User: Which surface of SdhE, the FAD assembly factor from Alphaproteobacteria, does this antibody Fv cover?

Target: MTDDLEAARKRLSYRAHHRGTKEMDLILGPFADLFLPGYDATKLARFEAVLDQSDADLLSWVTGQSPLGQGADIELLGEVVAFAHKGLAK

Starting Fv: VH: EVQLVESGGGLVQPGGSLRLSCAASGFPVKYYEMHWVRQAPGKGLEWVASILAIGDETYYADSVKGRFTISADTSKNTAYLQMNSLRAEDTAVYYCARFVKIPVLPFFSAYWGQGTLVTVSS VL: DIQMTQSPSSLSASVGDRVTITCRASQSIDDGLAWYQQKPGKAPKLLIYSADNLESGVPSRFSGSRSGTDFTLTISSLQPEDFATYYCQQYEFDPYTFGEGTKVEIK

Predicted starting complex, target first:
Amino acid sequence: MTDDLEAARKRLSYRAHHRGTKEMDLILGPFADLFLPGYDATKLARFEAVLDQSDADLLSWVTGQSPLGQGADIELLGEVVAFAHKGLAK
Amino acid sequence: EVQLVESGGGLVQPGGSLRLSCAASGFPVKYYEMHWVRQAPGKGLEWVASILAIGDETYYADSVKGRFTISADTSKNTAYLQMNSLRAEDTAVYYCARFVKIPVLPFFSAYWGQGTLVTVSS
Amino acid sequence: DIQMTQSPSSLSASVGDRVTITCRASQSIDDGLAWYQQKPGKAPKLLIYSADNLESGVPSRFSGSRSGTDFTLTISSLQPEDFATYYCQQYEFDPYTFGEGTKVEIK
């Protein structure tokens, strides 16, 4: 159970750092580094669903060029948006 | 569609108070920086205050610090500017704005409301 | 706070002229500068961000450039609809601050 959780964290961290665009790597990679260590299985599943969105959609939401979409995880996406605006490059 | 609608402007005597509202639609204010910018008649733009509600972060221009309070009610998707101890030099059109800055990208965007006039005069 | 010194305060030009407007930051702001157009009775409209990136829907006669702390807005061929006041804004550091504005009048 704990090993499966850590494997999921590593897999999702890898996906966050290896997007199809440089822009989303620079946002999601650092986000994952900061937050994924504290996620339980439920939150990791929510984050996986965010990672399943296209980079074009994610970038449009993060920049505020499109409204956060219905059916998206608005709370988790909003946390990503706020992180991106703060410029937390740690 | 992103929209910002200011309200609460009007005529007030020096030393008085007003509360401005900025009703937002098309995005949740909780996660975005909300700003107030004012423009005195015939003058330029002056930044007044900002809030990021999720982080409880507020900032003020020196000219209004201690007199104005920015806040947000995320359940009503509305930002506020409480203006106390008003002076003649506070007379201006007050704009609500959403500025989006992404420091790791070459990106910035801005949405503005239409403004609400505050007149401070005897 | 970062002061933005904008010049000129006003200018008068003919349709077809090349117009330049400058802003100088009191310290380095990297590329964290936007240009706005404002017409009477209206809110400012974003033209350029990150010093030289043209906002979507803005005509290509508008361009921006940077040299150190000096920033320039250029209108390559002034049109009648370009009568307005133009402002720069730095957003590299809180608080975001504006230049004093440049009023462009068309003869």

Reply: A mostly helical face, including the loop from Gly64 to Leu68 and the C-terminal helix. Every structure and outcome here is computed, not measured. Numbering is sequential along each chain; binder residues carry VH or VL, and unmarked ones are the target's. The baseline is the best design so far.

User: How is binding favourability affected by VH proline 28 to alanine, isoleucine 54 to phenylalanine and leucine 105 to threonine?

Reply: It is predicted to go down. VH Phe54 lies more fully against Glu79 and Ala82, VH Thr105 still meets Glu23, and position 28 has no stable partner either way. The contacts don't explain the decline.

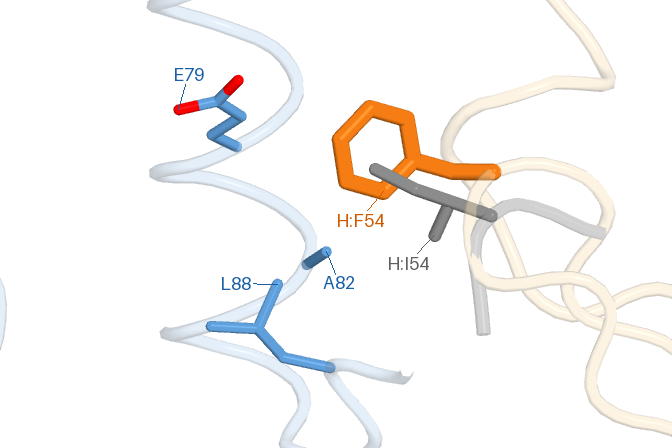
VH isoleucine 54 to phenylalanine near Glu79 and Ala82, with the old side chain gray, the new orange and the target blue. The close-ups each come from a single predicted structure, whose polar contacts are dashed; the text counts only contacts that most of the models share.

User: Predict the consequence for engagement of VH glycine 26 to phenylalanine, tyrosine 32 to valine and isoleucine 102 to asparagine.

Reply: Probably much weaker engagement, with no reliable placement. VH Tyr32 normally hydrogen-bonds to the Trp61 backbone and rests on Val81 and His85, while VH Ile102 covers Val62. Shortening one and making the other polar could both hurt.

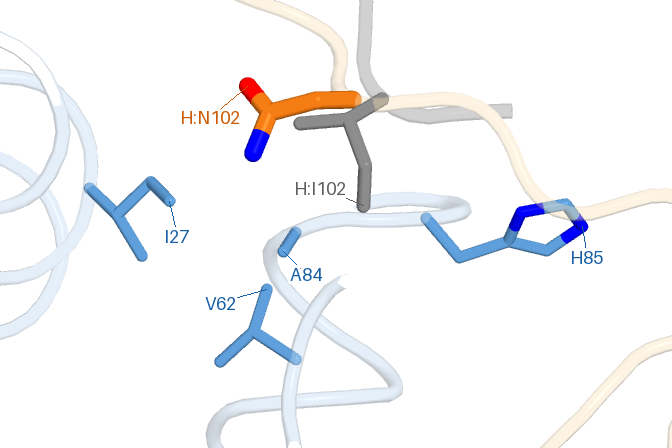
VH isoleucine 102 to asparagine, with Val62 and His85.

User: Any binding benefit from VH phenylalanine 107 to tyrosine?

Reply: No predicted benefit, no harm, so the baseline stays. The CDR-H3 ring keeps Thr63 but loses Gln65, and the hydroxyl seems merely tolerated.

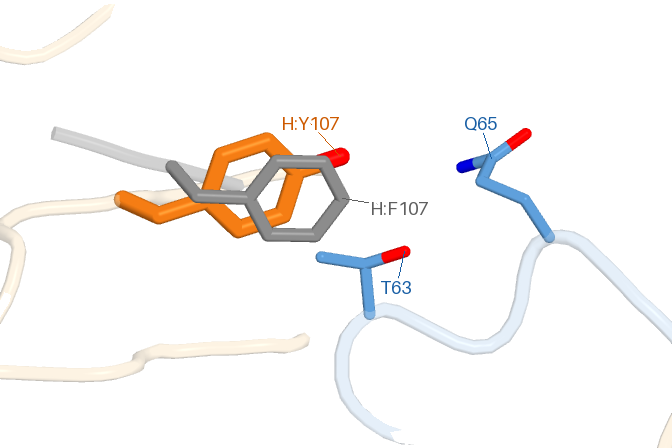
VH phenylalanine 107 to tyrosine, with Thr63 and Gln65.

User: How does favourability respond to VH leucine 105 to alanine, phenylalanine 107 to leucine and tyrosine 111 to aspartate?

Reply: It drops sharply in the prediction, and the binding geometry becomes uncertain. The original side chains meet Glu23, Thr63 and Gln65, and graze Gly64. Shrinking them together may strip too much surface from CDR-H3.

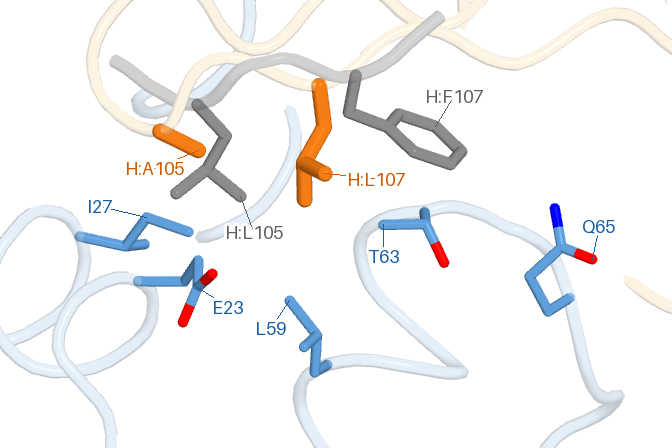
VH leucine 105 to alanine and phenylalanine 107 to leucine, with Glu23, Thr63 and Gln65.

User: What should engagement do with VH lysine 30 to tyrosine?

Reply: Probably stay about the same, so the mutation isn't kept. Neither side chain holds on to the target, though nearby VH Tyr32 picks up Gly64.

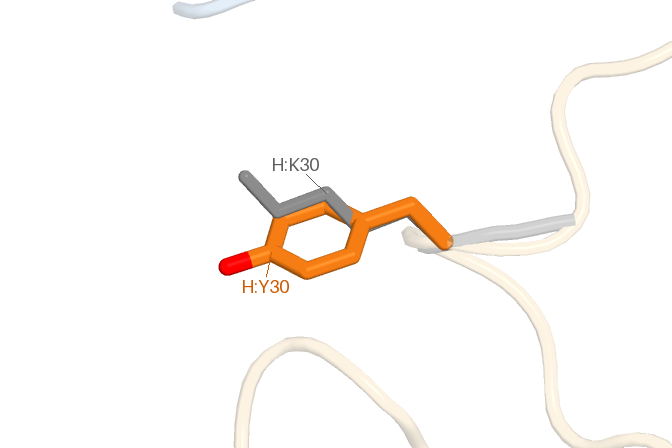
VH lysine 30 to tyrosine, with no target residue close enough to draw.

User: Any benefit from VH leucine 52 to aspartate, arginine 98 to lysine and leucine 105 to serine?

Reply: None. It's a large predicted liability, with no trustworthy complex. The baseline's leucines lean on Lys86 and Glu23, and VH Arg98 hydrogen-bonds to the Gly64 backbone. Small polar replacements plausibly sacrifice packing, and lysine lacks arginine's hydrogen-bonding geometry.

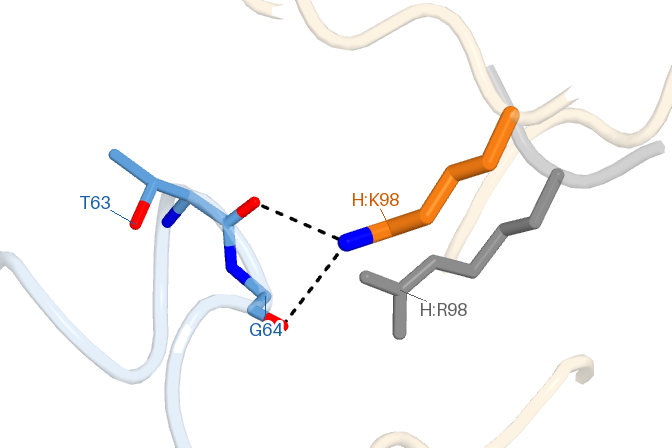
VH arginine 98 to lysine, with Thr63 and Gly64.

User: How is favourability affected by VH isoleucine 102 to valine?

Reply: It is predicted to go up, and this mutant becomes the baseline. Valine still covers Val62, and VH Val104 now reaches Ile27. Dropping one carbon may let CDR-H3 settle closer on this hydrophobic patch.

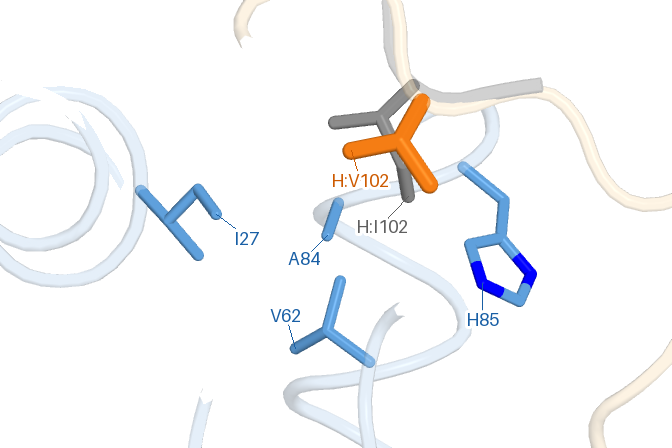
VH isoleucine 102 to valine, with Ile27 and Val62.

User: Predict the consequence of VH tyrosine 32 to arginine, valine 104 to glycine and serine 109 to tyrosine.

Reply: Probably far weaker engagement. VH Arg32 hydrogen-bonds to the Trp61 and Val62 backbones, and VH Tyr109 meets Thr63 and Gln65. But the binder shifts, VH Gly104 abandons Leu26 and Ile27, and VH Val102 leaves Val62. The new contacts apparently cannot replace that hydrophobic grip.

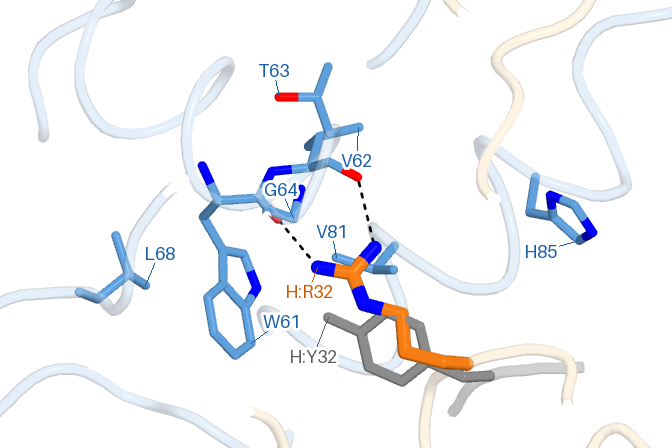
VH tyrosine 32 to arginine, with Trp61, Val62, Val81 and His85.

User: Any benefit from VH glutamate 57 to isoleucine, VH phenylalanine 107 to tyrosine and VL proline 95 to leucine?

Reply: Yes, a predicted benefit, and all three enter the baseline. The glutamate only skims Lys86, whereas VH Ile57 finds a hydrophobic partner in Leu88. VH Tyr107 now hydrogen-bonds to Gln65, and VL position 95 stays clear of the target. The tyrosine alone is neutral in the earlier background, so the isoleucine is a plausible but unproven contributor.

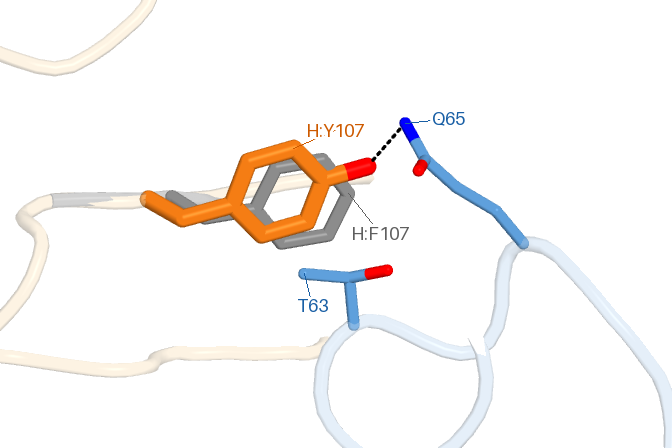
VH phenylalanine 107 to tyrosine, with Thr63 and Gln65.

User: What happens to favourability with VH tyrosine 31 to asparagine, VH isoleucine 54 to arginine and VL aspartate 94 to glutamate?

Reply: It is predicted to fall steeply. VH Arg54 trades packing against Glu79 for a salt bridge with Glu75, but VH Asn31 loses Gly78. VL Glu94 loses the aspartate's salt bridge with Lys86, suggesting that length matters as well as charge.

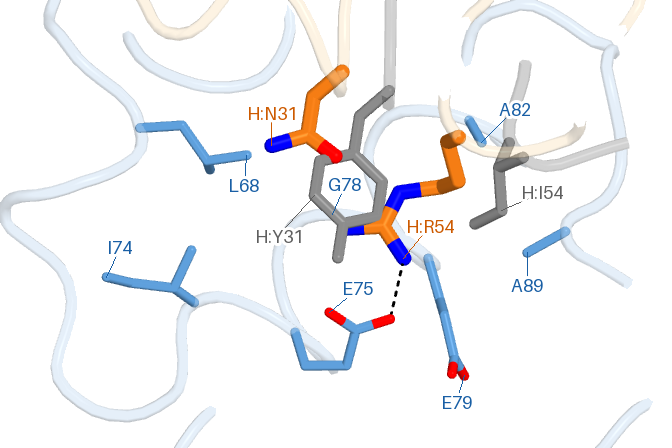
VH tyrosine 31 to asparagine and isoleucine 54 to arginine, with Glu75, Gly78 and Glu79.

User: What do you expect from VH serine 109 to leucine?

Reply: Probably weaker engagement. Serine just brushes Thr63. Leucine presses against Gly64, while VH Val104 loses Ile27 and VH Leu105 loses Leu59. The added bulk may lever CDR-H3 away.

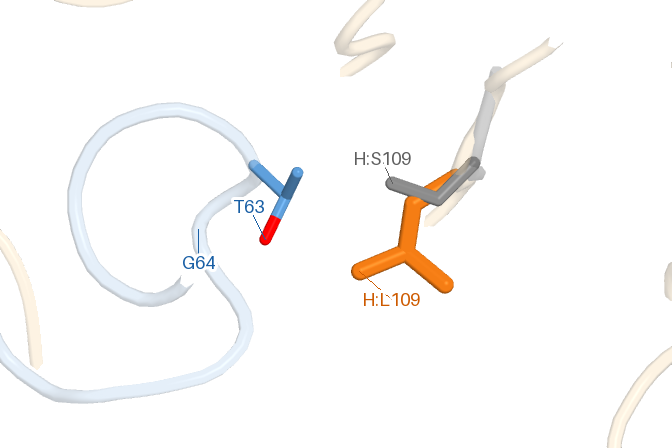
VH serine 109 to leucine, with Thr63 and Gly64.

User: Any benefit from VH tyrosine 31 to arginine?

Reply: None. It's a predicted liability. Arginine keeps Leu68 and Gly78, adds Ile74 and forms a salt bridge with Glu75. Yet VH contacts with Val81, Glu79 and Ile27 disappear, so the local gain seems to cost fit elsewhere.

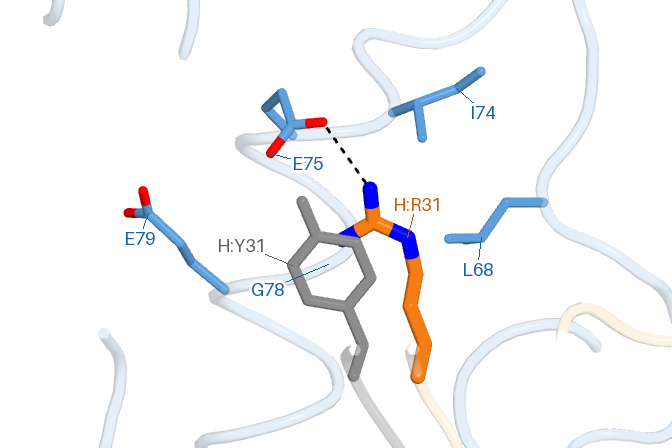
VH tyrosine 31 to arginine, with Leu68, Glu75 and Gly78.

User: How is favourability affected by VH glycine 26 to alanine and leucine 105 to tyrosine?

Reply: It goes down in the prediction. Alanine, like glycine, only grazes Pro67, and VH Tyr105 adds Thr63 to Glu23 and Leu59. These contacts offer no clear reason.

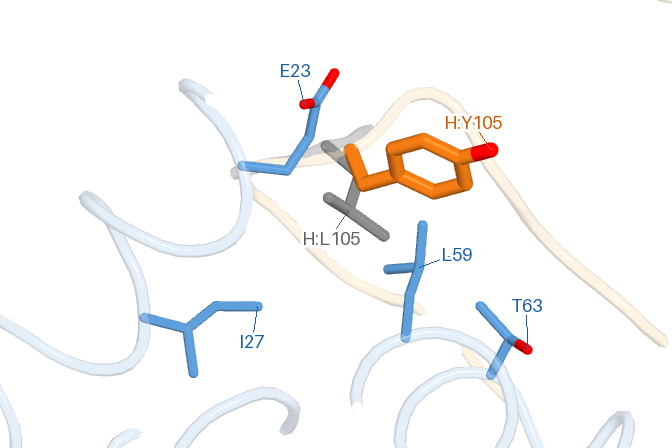
VH leucine 105 to tyrosine, with Glu23, Leu59 and Thr63.

User: Predict the consequence of VH tyrosine 32 to serine, aspartate 56 to tryptophan and valine 100 to histidine.

Reply: Probably much weaker engagement, with no dependable orientation. VH Asp56 has no lasting partner, but VH Tyr32 and VH Val100 both sit against His85. Serine may leave a gap there, and the polar histidine ring may fit poorly.

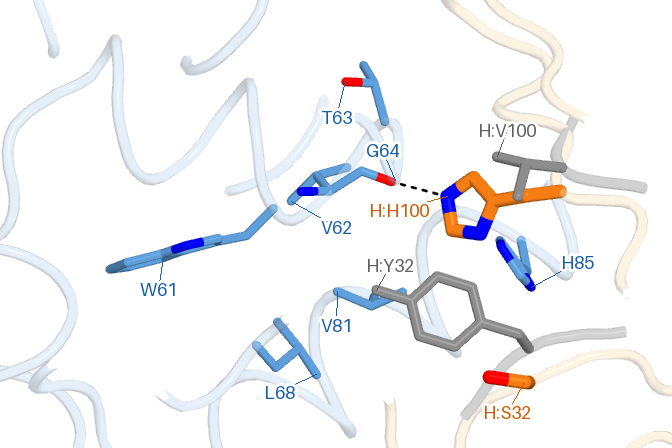
VH valine 100 to histidine and tyrosine 32 to serine, with Thr63, Val81 and His85.

User: Any benefit from VH tyrosine 31 to asparagine alone?

Reply: None, a liability is predicted. Asparagine keeps Leu68 but loses Gly78, and VH Val104 slips off Ile27. Glycine leaves its helix surface open, which may suit a flat ring. The decline is milder than in the triple mutant containing it, suggesting additional harm from the other mutations there.

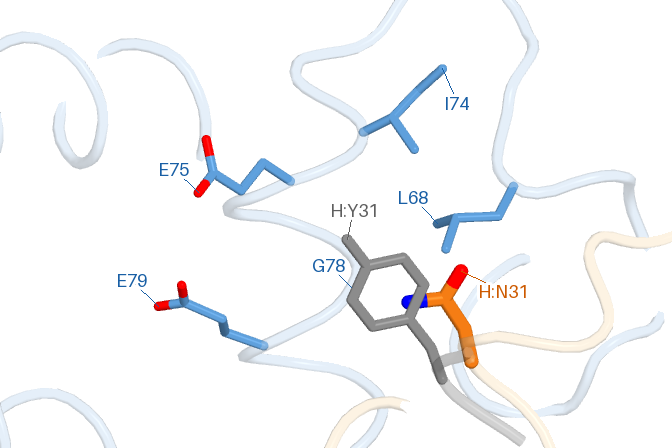
VH tyrosine 31 to asparagine, with Leu68 and Gly78.

User: How does favourability change with VH aspartate 56 to arginine and valine 100 to isoleucine?

Reply: It is predicted to rise, and both join the baseline. Position 56 still has no regular partner. VH Ile100 keeps Thr63 and His85 and may fill the space between them better, though the charge reversal could also contribute. The gain comes despite losing the hydrogen bonds to the Trp61 and Gly64 backbones.

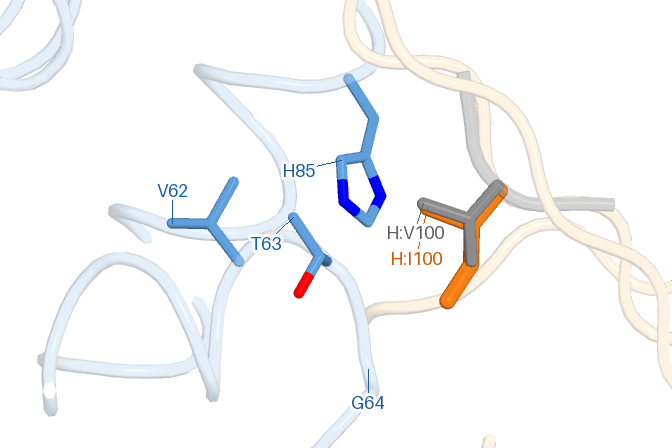
VH valine 100 to isoleucine, with Thr63 and His85.

User: And engagement after VH glycine 26 to glutamine and isoleucine 100 to glycine?

Reply: Probably far weaker. Position 26 remains at the fringe of Pro67 and Leu68. VH Gly100 loses Thr63 and scarcely reaches His85, while VH Leu105 leaves Leu59. A cavity and a looser loop are the likeliest explanation.

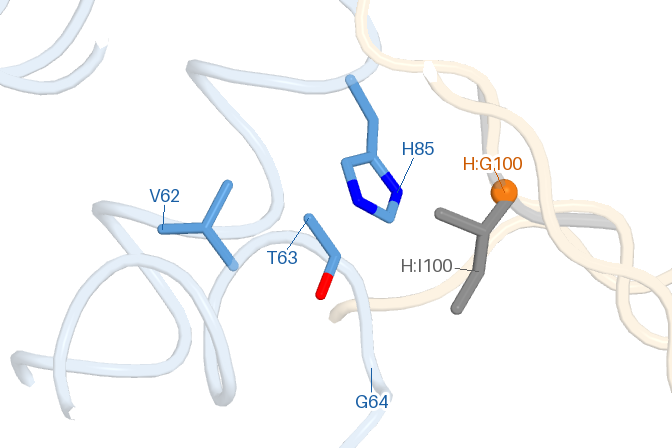
VH isoleucine 100 to glycine, with Thr63 and His85.

User: Which design is best overall?

Reply: The one carrying VH Arg56, Ile57, Ile100, Val102 and Tyr107, plus VL Leu95. It is predicted to bind far better than the start, with a confidently modelled interface.

Final Fv: VH: EVQLVESGGGLVQPGGSLRLSCAASGFPVKYYEMHWVRQAPGKGLEWVASILAIGRITYYADSVKGRFTISADTSKNTAYLQMNSLRAEDTAVYYCARFIKVPVLPYFSAYWGQGTLVTVSS VL: DIQMTQSPSSLSASVGDRVTITCRASQSIDDGLAWYQQKPGKAPKLLIYSADNLESGVPSRFSGSRSGTDFTLTISSLQPEDFATYYCQQYEFDLYTFGEGTKVEIK

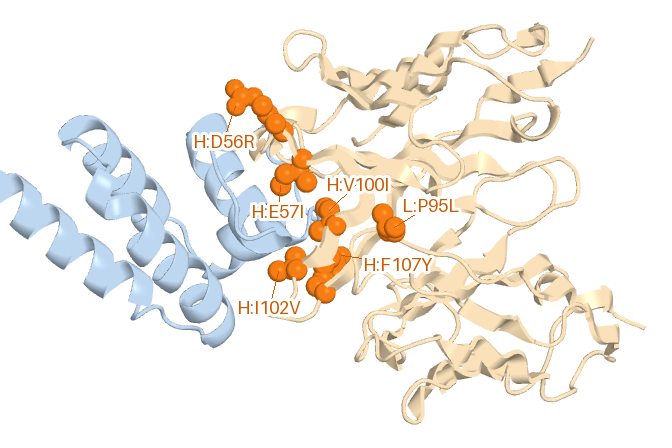
The final complex, with the target pale blue, the binder pale orange and the changed side chains as orange spheres.

User: What does this target want from a binder?

Reply: The predictions favor closely fitted aliphatic side chains in CDR-H3: VH Ile100 against Thr63 and His85, VH Val102 on Val62, VH Val104 on Leu26 and Ile27, and VH Leu105 on Glu23 and Leu59. VH position 107 accepts phenylalanine or tyrosine beside Thr63.

In CDR-H1, they favor rings, with VH Tyr31 over Gly78 and VH Tyr32 against Leu68, Val81 and His85. In CDR-H2, VH Leu52, Ile54 and Ile57 offer hydrophobic surface to Lys86, Glu79 and Leu88 respectively, while VH Glu33 and VL Asp94 pair with the charge of Lys86. Many of these preferences come from combined mutations and remain tentative.

Avoid glycine at VH 100 or 104, bulk at VH 109, replacing either CDR-H1 tyrosine, and chasing Glu75 with arginine at the expense of existing packing.